Computed variants of an antibody Fv against a SnoaL-like protein

The target is a SnoaL-like protein from Actinomycetes, and the stretch modelled here may be only one domain of it: MNQPTHSVTDRALGAEIAYAIAAQDAEALRRVLSTPVTFRAVTPRRFWDAETAVGAVDIILGTWFGPDKQVTEMTSLATDSVGDVKKVSYRLSVELESGPSVIEQVIYYAETDGQITDLRLVCSGFRPS
The binder is an antibody Fv, and this is the VH and VL pair from which the work began: VH: QVQLVQSGGGVVQPGRSLKLSCLASGYTYKWFYLNWVKQRPGRGLEWIGRILIINDIIHYNQDFKDRFTISRDKSKNTLYLQMNSLRPEDTAVYYCARQAKKGFEDWGQGTLVTVSS VL: DIQMTQSPSTLSASVGDRVTITCKASENITKFLSWYQQKPGKAPKLLIYGASNLHTGVPSRFSGSGSGTDFTLTISSLQPDDFATYYCGQNWSSPLTFGQGTKVEVK

The predicted pose of the binder on its target:
Amino acid sequence: MNQPTHSVTDRALGAEIAYAIAAQDAEALRRVLSTPVTFRAVTPRRFWDAETAVGAVDIILGTWFGPDKQVTEMTSLATDSVGDVKKVSYRLSVELESGPSVIEQVIYYAETDGQITDLRLVCSGFRPS
Amino acid sequence: QVQLVQSGGGVVQPGRSLKLSCLASGYTYKWFYLNWVKQRPGRGLEWIGRILIINDIIHYNQDFKDRFTISRDKSKNTLYLQMNSLRPEDTAVYYCARQAKKGFEDWGQGTLVTVSS
Amino acid sequence: DIQMTQSPSTLSASVGDRVTITCKASENITKFLSWYQQKPGKAPKLLIYGASNLHTGVPSRFSGSGSGTDFTLTISSLQPDDFATYYCGQNWSSPLTFGQGTKVEVK
């Protein structure tokens, strides 16, 4: 029986980002980002930017998925490419003080030597579920 | 409540092997690591390694990677530490601990390993 | 590897004292630092996470502060139950590392 074309070694860096965020794991997230990195994101009514892995992780896990929030499930994960640009999208269930929510993020990224050098993110914001 | 119940351990001679167990229960989501942490008598805490429960990715402290192996039995919800070629300096209490966003949130009761002639 | 250095190694105090323990990281770890309490013969217990957030069930006399490389654990009025060894631990970079510990003992 043929194995799927995907293996653990074939996992895209975008999937590694999604798993790191779901685990709220700063070490794993920092490991996949270069320094310098171009990090640009849009959430409802806000733009975010950083030029280092430290700064990007602080935004993602210090603010968006900070200590007051609990990721409880990843309900979807998809990877793709548009030419030489890589894409990952994921949907997370998150417990907020205000109640259960869902959030979706879509990331387009570039990589060099196993690390992400340019990351552009669009976020749905937390939506009540 | 999350519970980590440890077993295994004991007194062994140098050069021998031992396998420690940690049974995890009571968690409602699976986005966390289970870790092994060593504490020698009268000493601080030393991280051995961890396994991410959702996908079984393992990370090791390089100081332990050559002689210690982390594994898991998904069907029994049990974490293992296989310790080979034991030395007197491996004498310690070994903890399993659940790591999530807060750090080491839940700890097992500890398992004493004594390596002596 | 990120070294975590605690000060002091041992602290003698009386019930009611304000106790301050420091932890210094060899690199910027932002706020990914936790504090643990350990009593003899027992497993460590989480007190503070994210440098300053009190874990569920921990008395309010415990507090944490700091970001970057310099962190502080404070016990505002020491109680008999607080004589123990305290550890900081960083959750920023592998290998995950702990301070060497601070023993708080009866004066």

Residues are numbered sequentially along each chain as shown, not by an antibody scheme. The site on the target combines helical residues (Y19, A22, A23, A26, E27, R30, V54, V57, D58, L61, G62), a strand from Q70 to M74, and loop residues Q24, D25 and F65 to K69. It therefore offers greasy patches, acidic groups at D25 and E27, a basic one at R30, and exposed loop backbone. In the starting model, VH Y29 and W31 lay against the strand, W31 also reaching Y19 and A22. VH R50 formed salt bridges with D25 and E27, and VH K101 reached the loop around P67. On the light chain, F32 and W92 covered the helices near A26 and V57, while S93 and S94 hydrogen-bonded to R30 and E27. Everything here is computed: the structures are models, and each verdict rests on how a structure prediction model scored the interface, not on an assay. Each variant was compared with the reference, meaning the best design up to that point.

The first variant carried VL K31->N, in CDR-L1. The lysine had no steady contact with the target. The mutation was predicted to increase binding, and N31 became part of the reference. The asparagine made no steady contact either, so the contacts do not explain the gain. It removed a positive charge from the edge of the site, but whether that mattered is unclear.

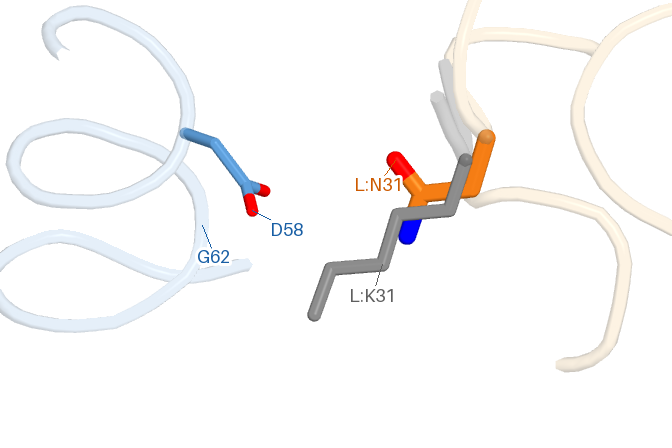
VL K31->N, with the old side chain in gray, the new one in orange and target residues D58 and G62 in blue. Throughout, dashed lines are the polar contacts of just the one model drawn; the description keeps to bonds found in a majority of the models.

Next came VH R50->D in CDR-H2, replacing the arginine that bridged the target's D25 and E27. With this mutation the complex was expected to be far less stable, and the reference kept R50. The model no longer placed the partners with confidence, so no new contacts can be read. The likely reason is charge: an aspartate would face two acidic residues where a positive group had paired with them.

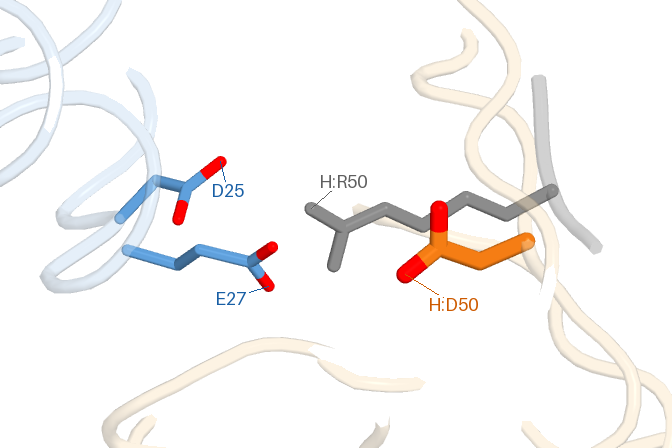
VH R50->D, drawn with target residues D25 and E27.

The following variant combined VH Y33->F in CDR-H1 with VH K101->M in CDR-H3. Y33 had hydrogen-bonded to D25 and rested against it. K101 had lain along Q24, K69 and Q70 and hydrogen-bonded to the backbone of P67. Compared with the reference, Y33->F/K101->M was predicted to enhance affinity for the target, and both mutations were carried forward. F33 stayed against D25 without the hydrogen bond, and M101 settled on Q24, G66 and P67. VH L52 gained contact with A23, while R50 lost its bridge to E27 and kept the one to D25. A nonpolar side chain may suit the loop near P67, but the two mutations came together and their shares cannot be separated.

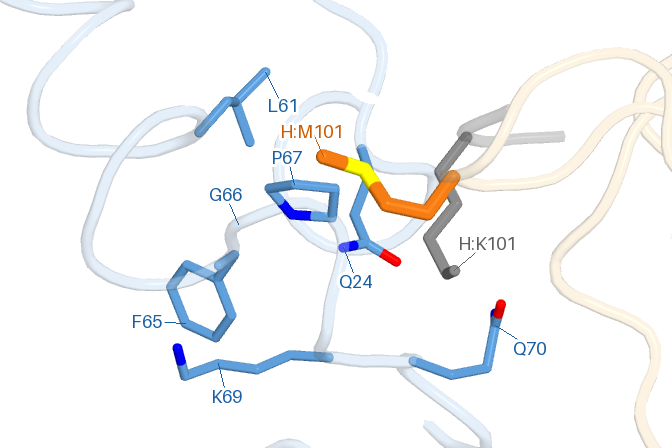
VH K101->M, drawn with target residues Q24, L61, F65, G66, P67, K69 and Q70.

VL S93->R then tested CDR-L3, where the serine hydrogen-bonded to the target's R30. Binding was predicted to decrease, and S93 stayed. The new arginine lay against R30 with its like charge close by, and repulsion between the two is a plausible cause.

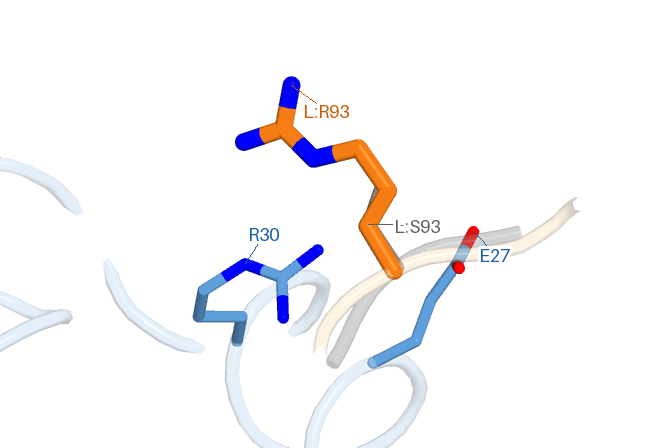
VL S93->R, drawn with target residues E27 and R30.

VH R50 was revisited with R50->N. In the current reference the arginine's salt bridge was with D25 alone. The complex carrying N50 was predicted to be far less stable, so R50 was retained. Again the model gave no pose that could be trusted. Asparagine is polar but uncharged, so the result suggests that removing the positive charge is damaging even when no negative charge replaces it.

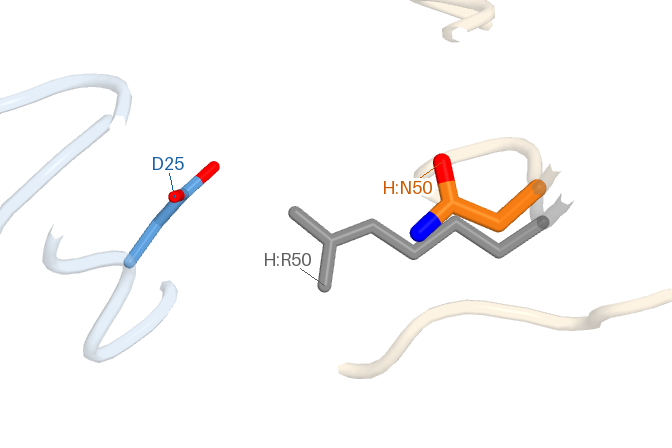
VH R50->N, drawn with target residue D25.

The next mutation was VH M101->R, at the CDR-H3 position where methionine touched Q24, G66 and P67. Compared with the reference, it was predicted to enhance affinity for the target by a large margin, and R101 joined the reference. The arginine kept all three contacts and added a hydrogen bond to the backbone of L61. A long side chain that can both cover the loop and hydrogen-bond to its backbone probably suits this spot better than a purely greasy one.

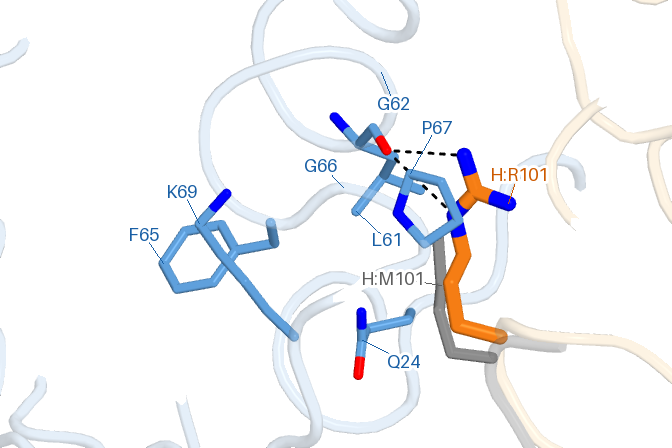
VH M101->R, drawn with target residues Q24, L61, G62, F65, G66, P67 and K69.

VH I54->V, in CDR-H2, shortened a side chain that only grazed the target's Y19. The predicted change was a large decrease in binding, and I54 stayed. V54 grazed Y19 just as the isoleucine had, and the one listed loss was elsewhere, where VL T30 no longer touched D58. These contacts do not account for so large an effect from the removal of one methylene group.

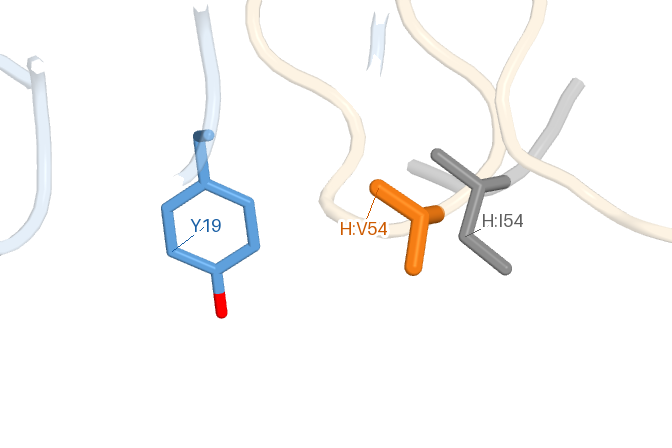
VH I54->V, drawn with target residue Y19.

The same trim was made nearby with VH I57->V, at a CDR-H2 residue with no steady target contact. The complex was predicted to be about as stable as before, and the reference was left unchanged. V57 made no steady contact either, which fits a position that does little at the interface.

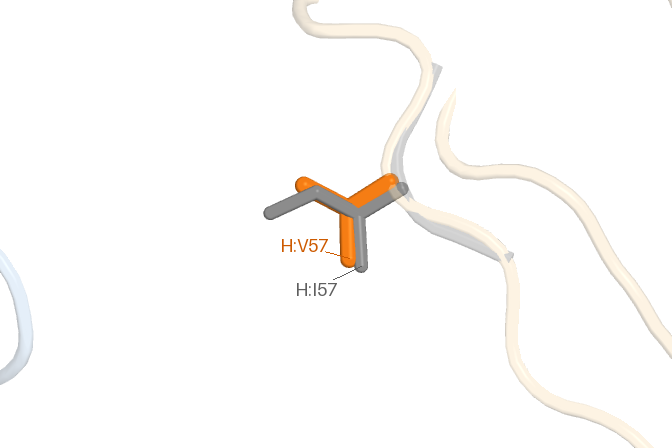
VH I57->V, with no target residue close enough to be drawn.

Another double variant paired VH K102->R in CDR-H3 with VL Y49->I in the framework. K102 had only skirted P67, whereas Y49 lay against it. Compared with the reference, K102->R/Y49->I was predicted to leave affinity for the target about the same, and neither mutation was kept. R102 hydrogen-bonded to the backbone of L61 and F65 and covered G66 and P67, and I49 still touched P67. Meanwhile, R101 gave up Q24, G66 and its bond to L61, moving to K69 and Q70, and VH Y29 gained a hydrogen bond to Q70. The new arginine seems to have taken over much of R101's role rather than adding to it.

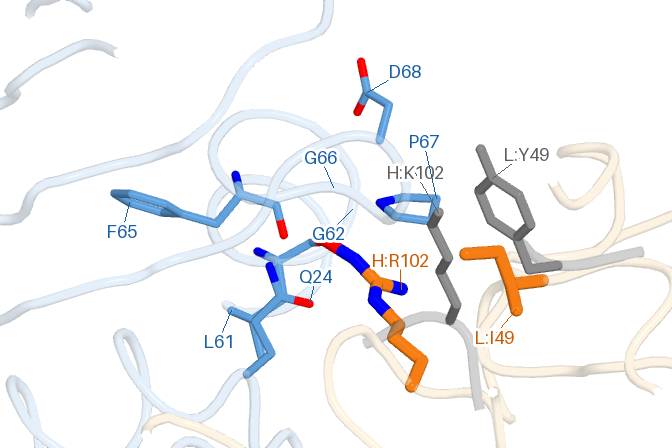
VH K102->R and VL Y49->I, drawn with target residues Q24, L61, G62, F65, G66, P67 and D68.

VL F32->W enlarged an aromatic residue in CDR-L1 that sat against A26 and L61. It was predicted to decrease binding, and F32 stayed. W32 turned up against Q24, G66 and P67, with a hydrogen bond to the backbone of L61. R101 in turn lost those same contacts, though it gained a hydrogen bond to the backbone of P67. VH Y29 also gained a hydrogen bond to Q70, and W31 touched T72. The bulkier ring probably competed with R101 for the loop while giving up A26.

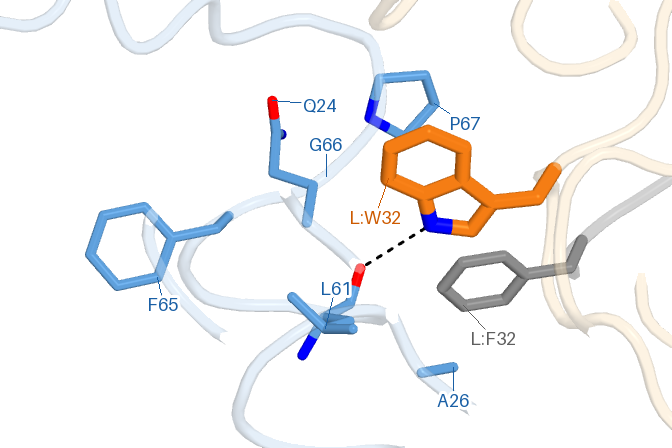
VL F32->W, drawn with target residues Q24, A26, L61, F65, G66 and P67.

VL S93->E put the opposite charge where arginine had been tried, again replacing the serine bonded to R30. With E93 the complex was predicted to be less stable, and S93 remained. The glutamate did form a salt bridge with R30, so like-charge repulsion cannot be the whole story at this position. Both replacements were larger and charged, and a small, neutral side chain may simply fit better.

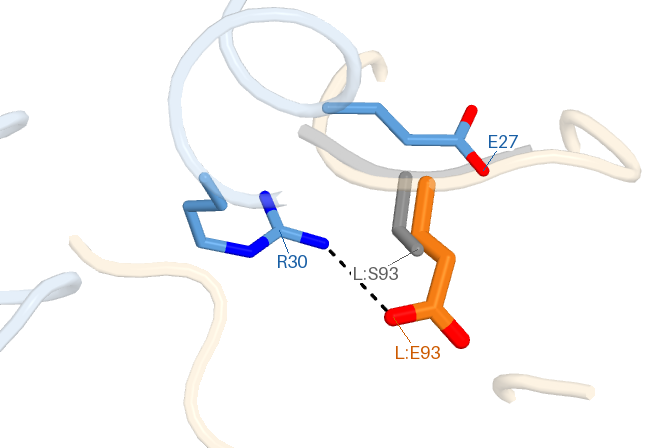
VL S93->E, drawn with target residues E27 and R30.

VH A100->T followed in CDR-H3, at a residue that came only marginally near Q70. Compared with the reference, it was predicted to enhance affinity for the target, and T100 was carried forward. The threonine sat no closer to Q70 than the alanine had. The listed gain was at VL Y49, which now hydrogen-bonded to D68, so any benefit may be indirect.

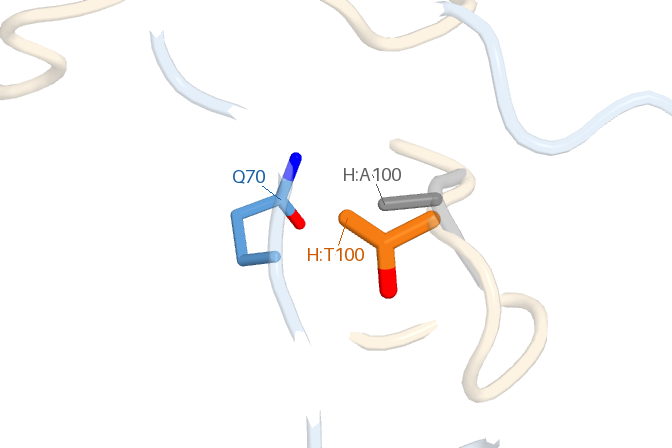
VH A100->T, drawn with target residue Q70.

VH R101->T then cut back the arginine that covered Q24, G66 and P67 and hydrogen-bonded to the backbone of L61. A large decrease in binding was predicted, and R101 was kept. T101 still touched Q24 and P67 and hydrogen-bonded to the backbone of P67, but G66 and L61 were lost, as was the bond from VL Y49 to D68. The shorter side chain probably cannot span the loop as arginine does.

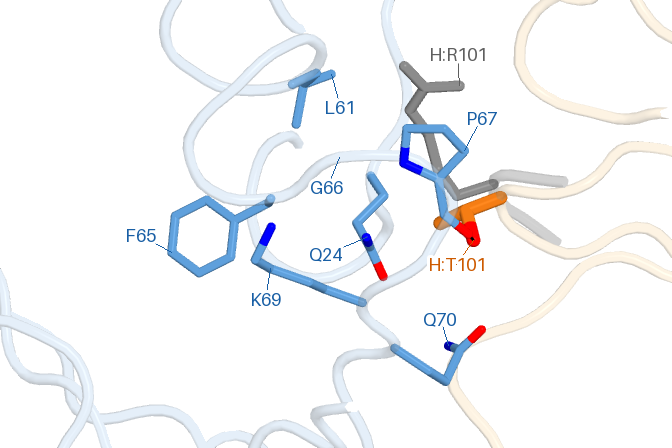
VH R101->T, drawn with target residues Q24, L61, F65, G66, P67, K69 and Q70.

VH H59->R, in CDR-H2, changed a histidine at the fringe of D25. The complex was predicted to be about as stable as before, and H59 stayed in the reference. R59 formed salt bridges with D25 and E27, but it also came near the target's R31, and the Y49 bond to D68 disappeared. The attraction may have been offset by the like charge.

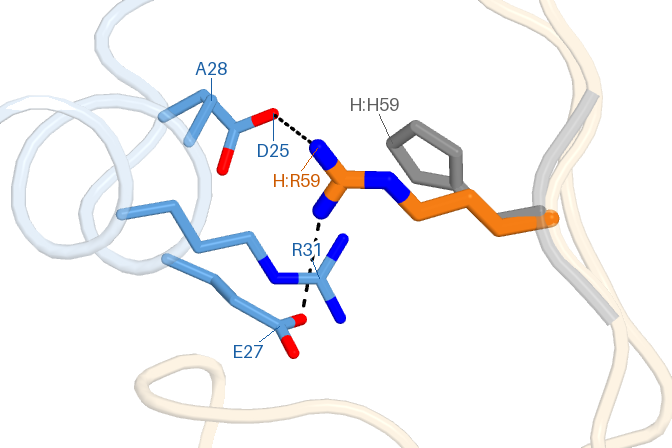
VH H59->R, drawn with target residues D25, E27, A28 and R31.

The last variant joined VH F33->Y to VL S94->T. F33 rested against D25, and S94 hydrogen-bonded to E27 through both its side chain and its backbone. Compared with the reference, F33->Y/S94->T was predicted to leave affinity about the same, and neither was adopted. Y33 regained a hydrogen bond to D25, while T94 kept both bonds to E27 and added contact with it. The extra hydroxyl at position 33 brought no visible benefit, though the pairing leaves each effect unresolved.

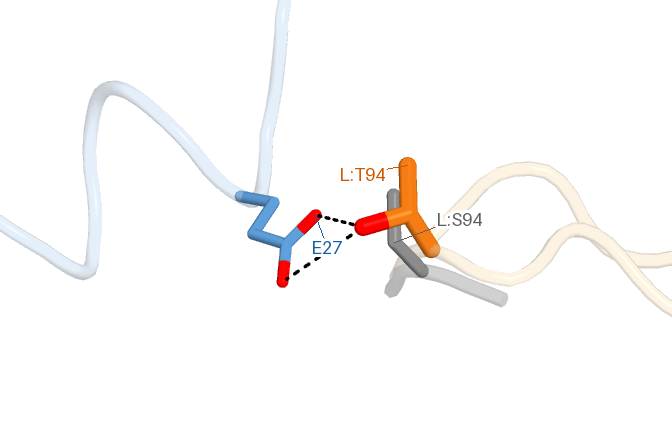
VL S94->T, drawn with target residue E27.

The best design overall was therefore the one carrying VL K31->N with VH Y33->F, A100->T and K101->R, the last reached by way of methionine. It was predicted to bind far better than the starting design, with a confidently modelled interface: VH: QVQLVQSGGGVVQPGRSLKLSCLASGYTYKWFFLNWVKQRPGRGLEWIGRILIINDIIHYNQDFKDRFTISRDKSKNTLYLQMNSLRPEDTAVYYCARQTRKGFEDWGQGTLVTVSS VL: DIQMTQSPSTLSASVGDRVTITCKASENITNFLSWYQQKPGKAPKLLIYGASNLHTGVPSRFSGSGSGTDFTLTISSLQPDDFATYYCGQNWSSPLTFGQGTKVEVK

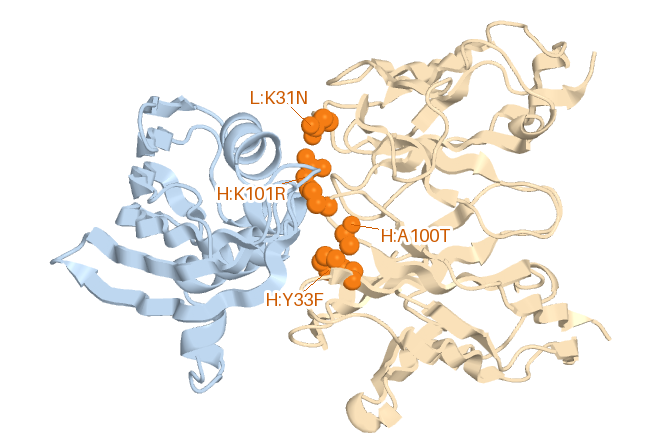
The whole final complex, with the target in pale blue, the binder in pale orange and the side chains that differ from the start as orange spheres.

Taken together, the predictions favor a binder that meets each part of this site with a different chemistry. At VH 50 they favor arginine to pair with D25, since both an acidic and a neutral polar replacement were heavily penalized. At VH 101 they favor a long side chain that covers Q24, G66 and P67 and can hydrogen-bond to the loop backbone. Arginine did this best, methionine was weaker and threonine was far worse than arginine. Another large group aimed at the same loop, such as VH R102 or VL W32, tends to displace R101 and is best avoided.

On the light chain, the predictions favor phenylalanine at 32, against A26 and L61, and a small neutral residue at 93 beside R30, where either charge was unfavorable even when a salt bridge formed. VL 94 appears to tolerate serine or threonine facing E27, and VH 33 either phenylalanine or tyrosine against D25, though both were tested only alongside other mutations. VH Y29 and W31 against the strand and VL W92 against the helices are aromatic contacts in the final model, but they were never varied, so their importance is presumed. VH I54 is best left alone although its contacts do not say why, and the gains from VL N31 and VH T100 likewise lack a direct explanation. Finally, an added contact is no guarantee of improvement: the new salt bridges at VH 59 and VL 93 brought no predicted gain.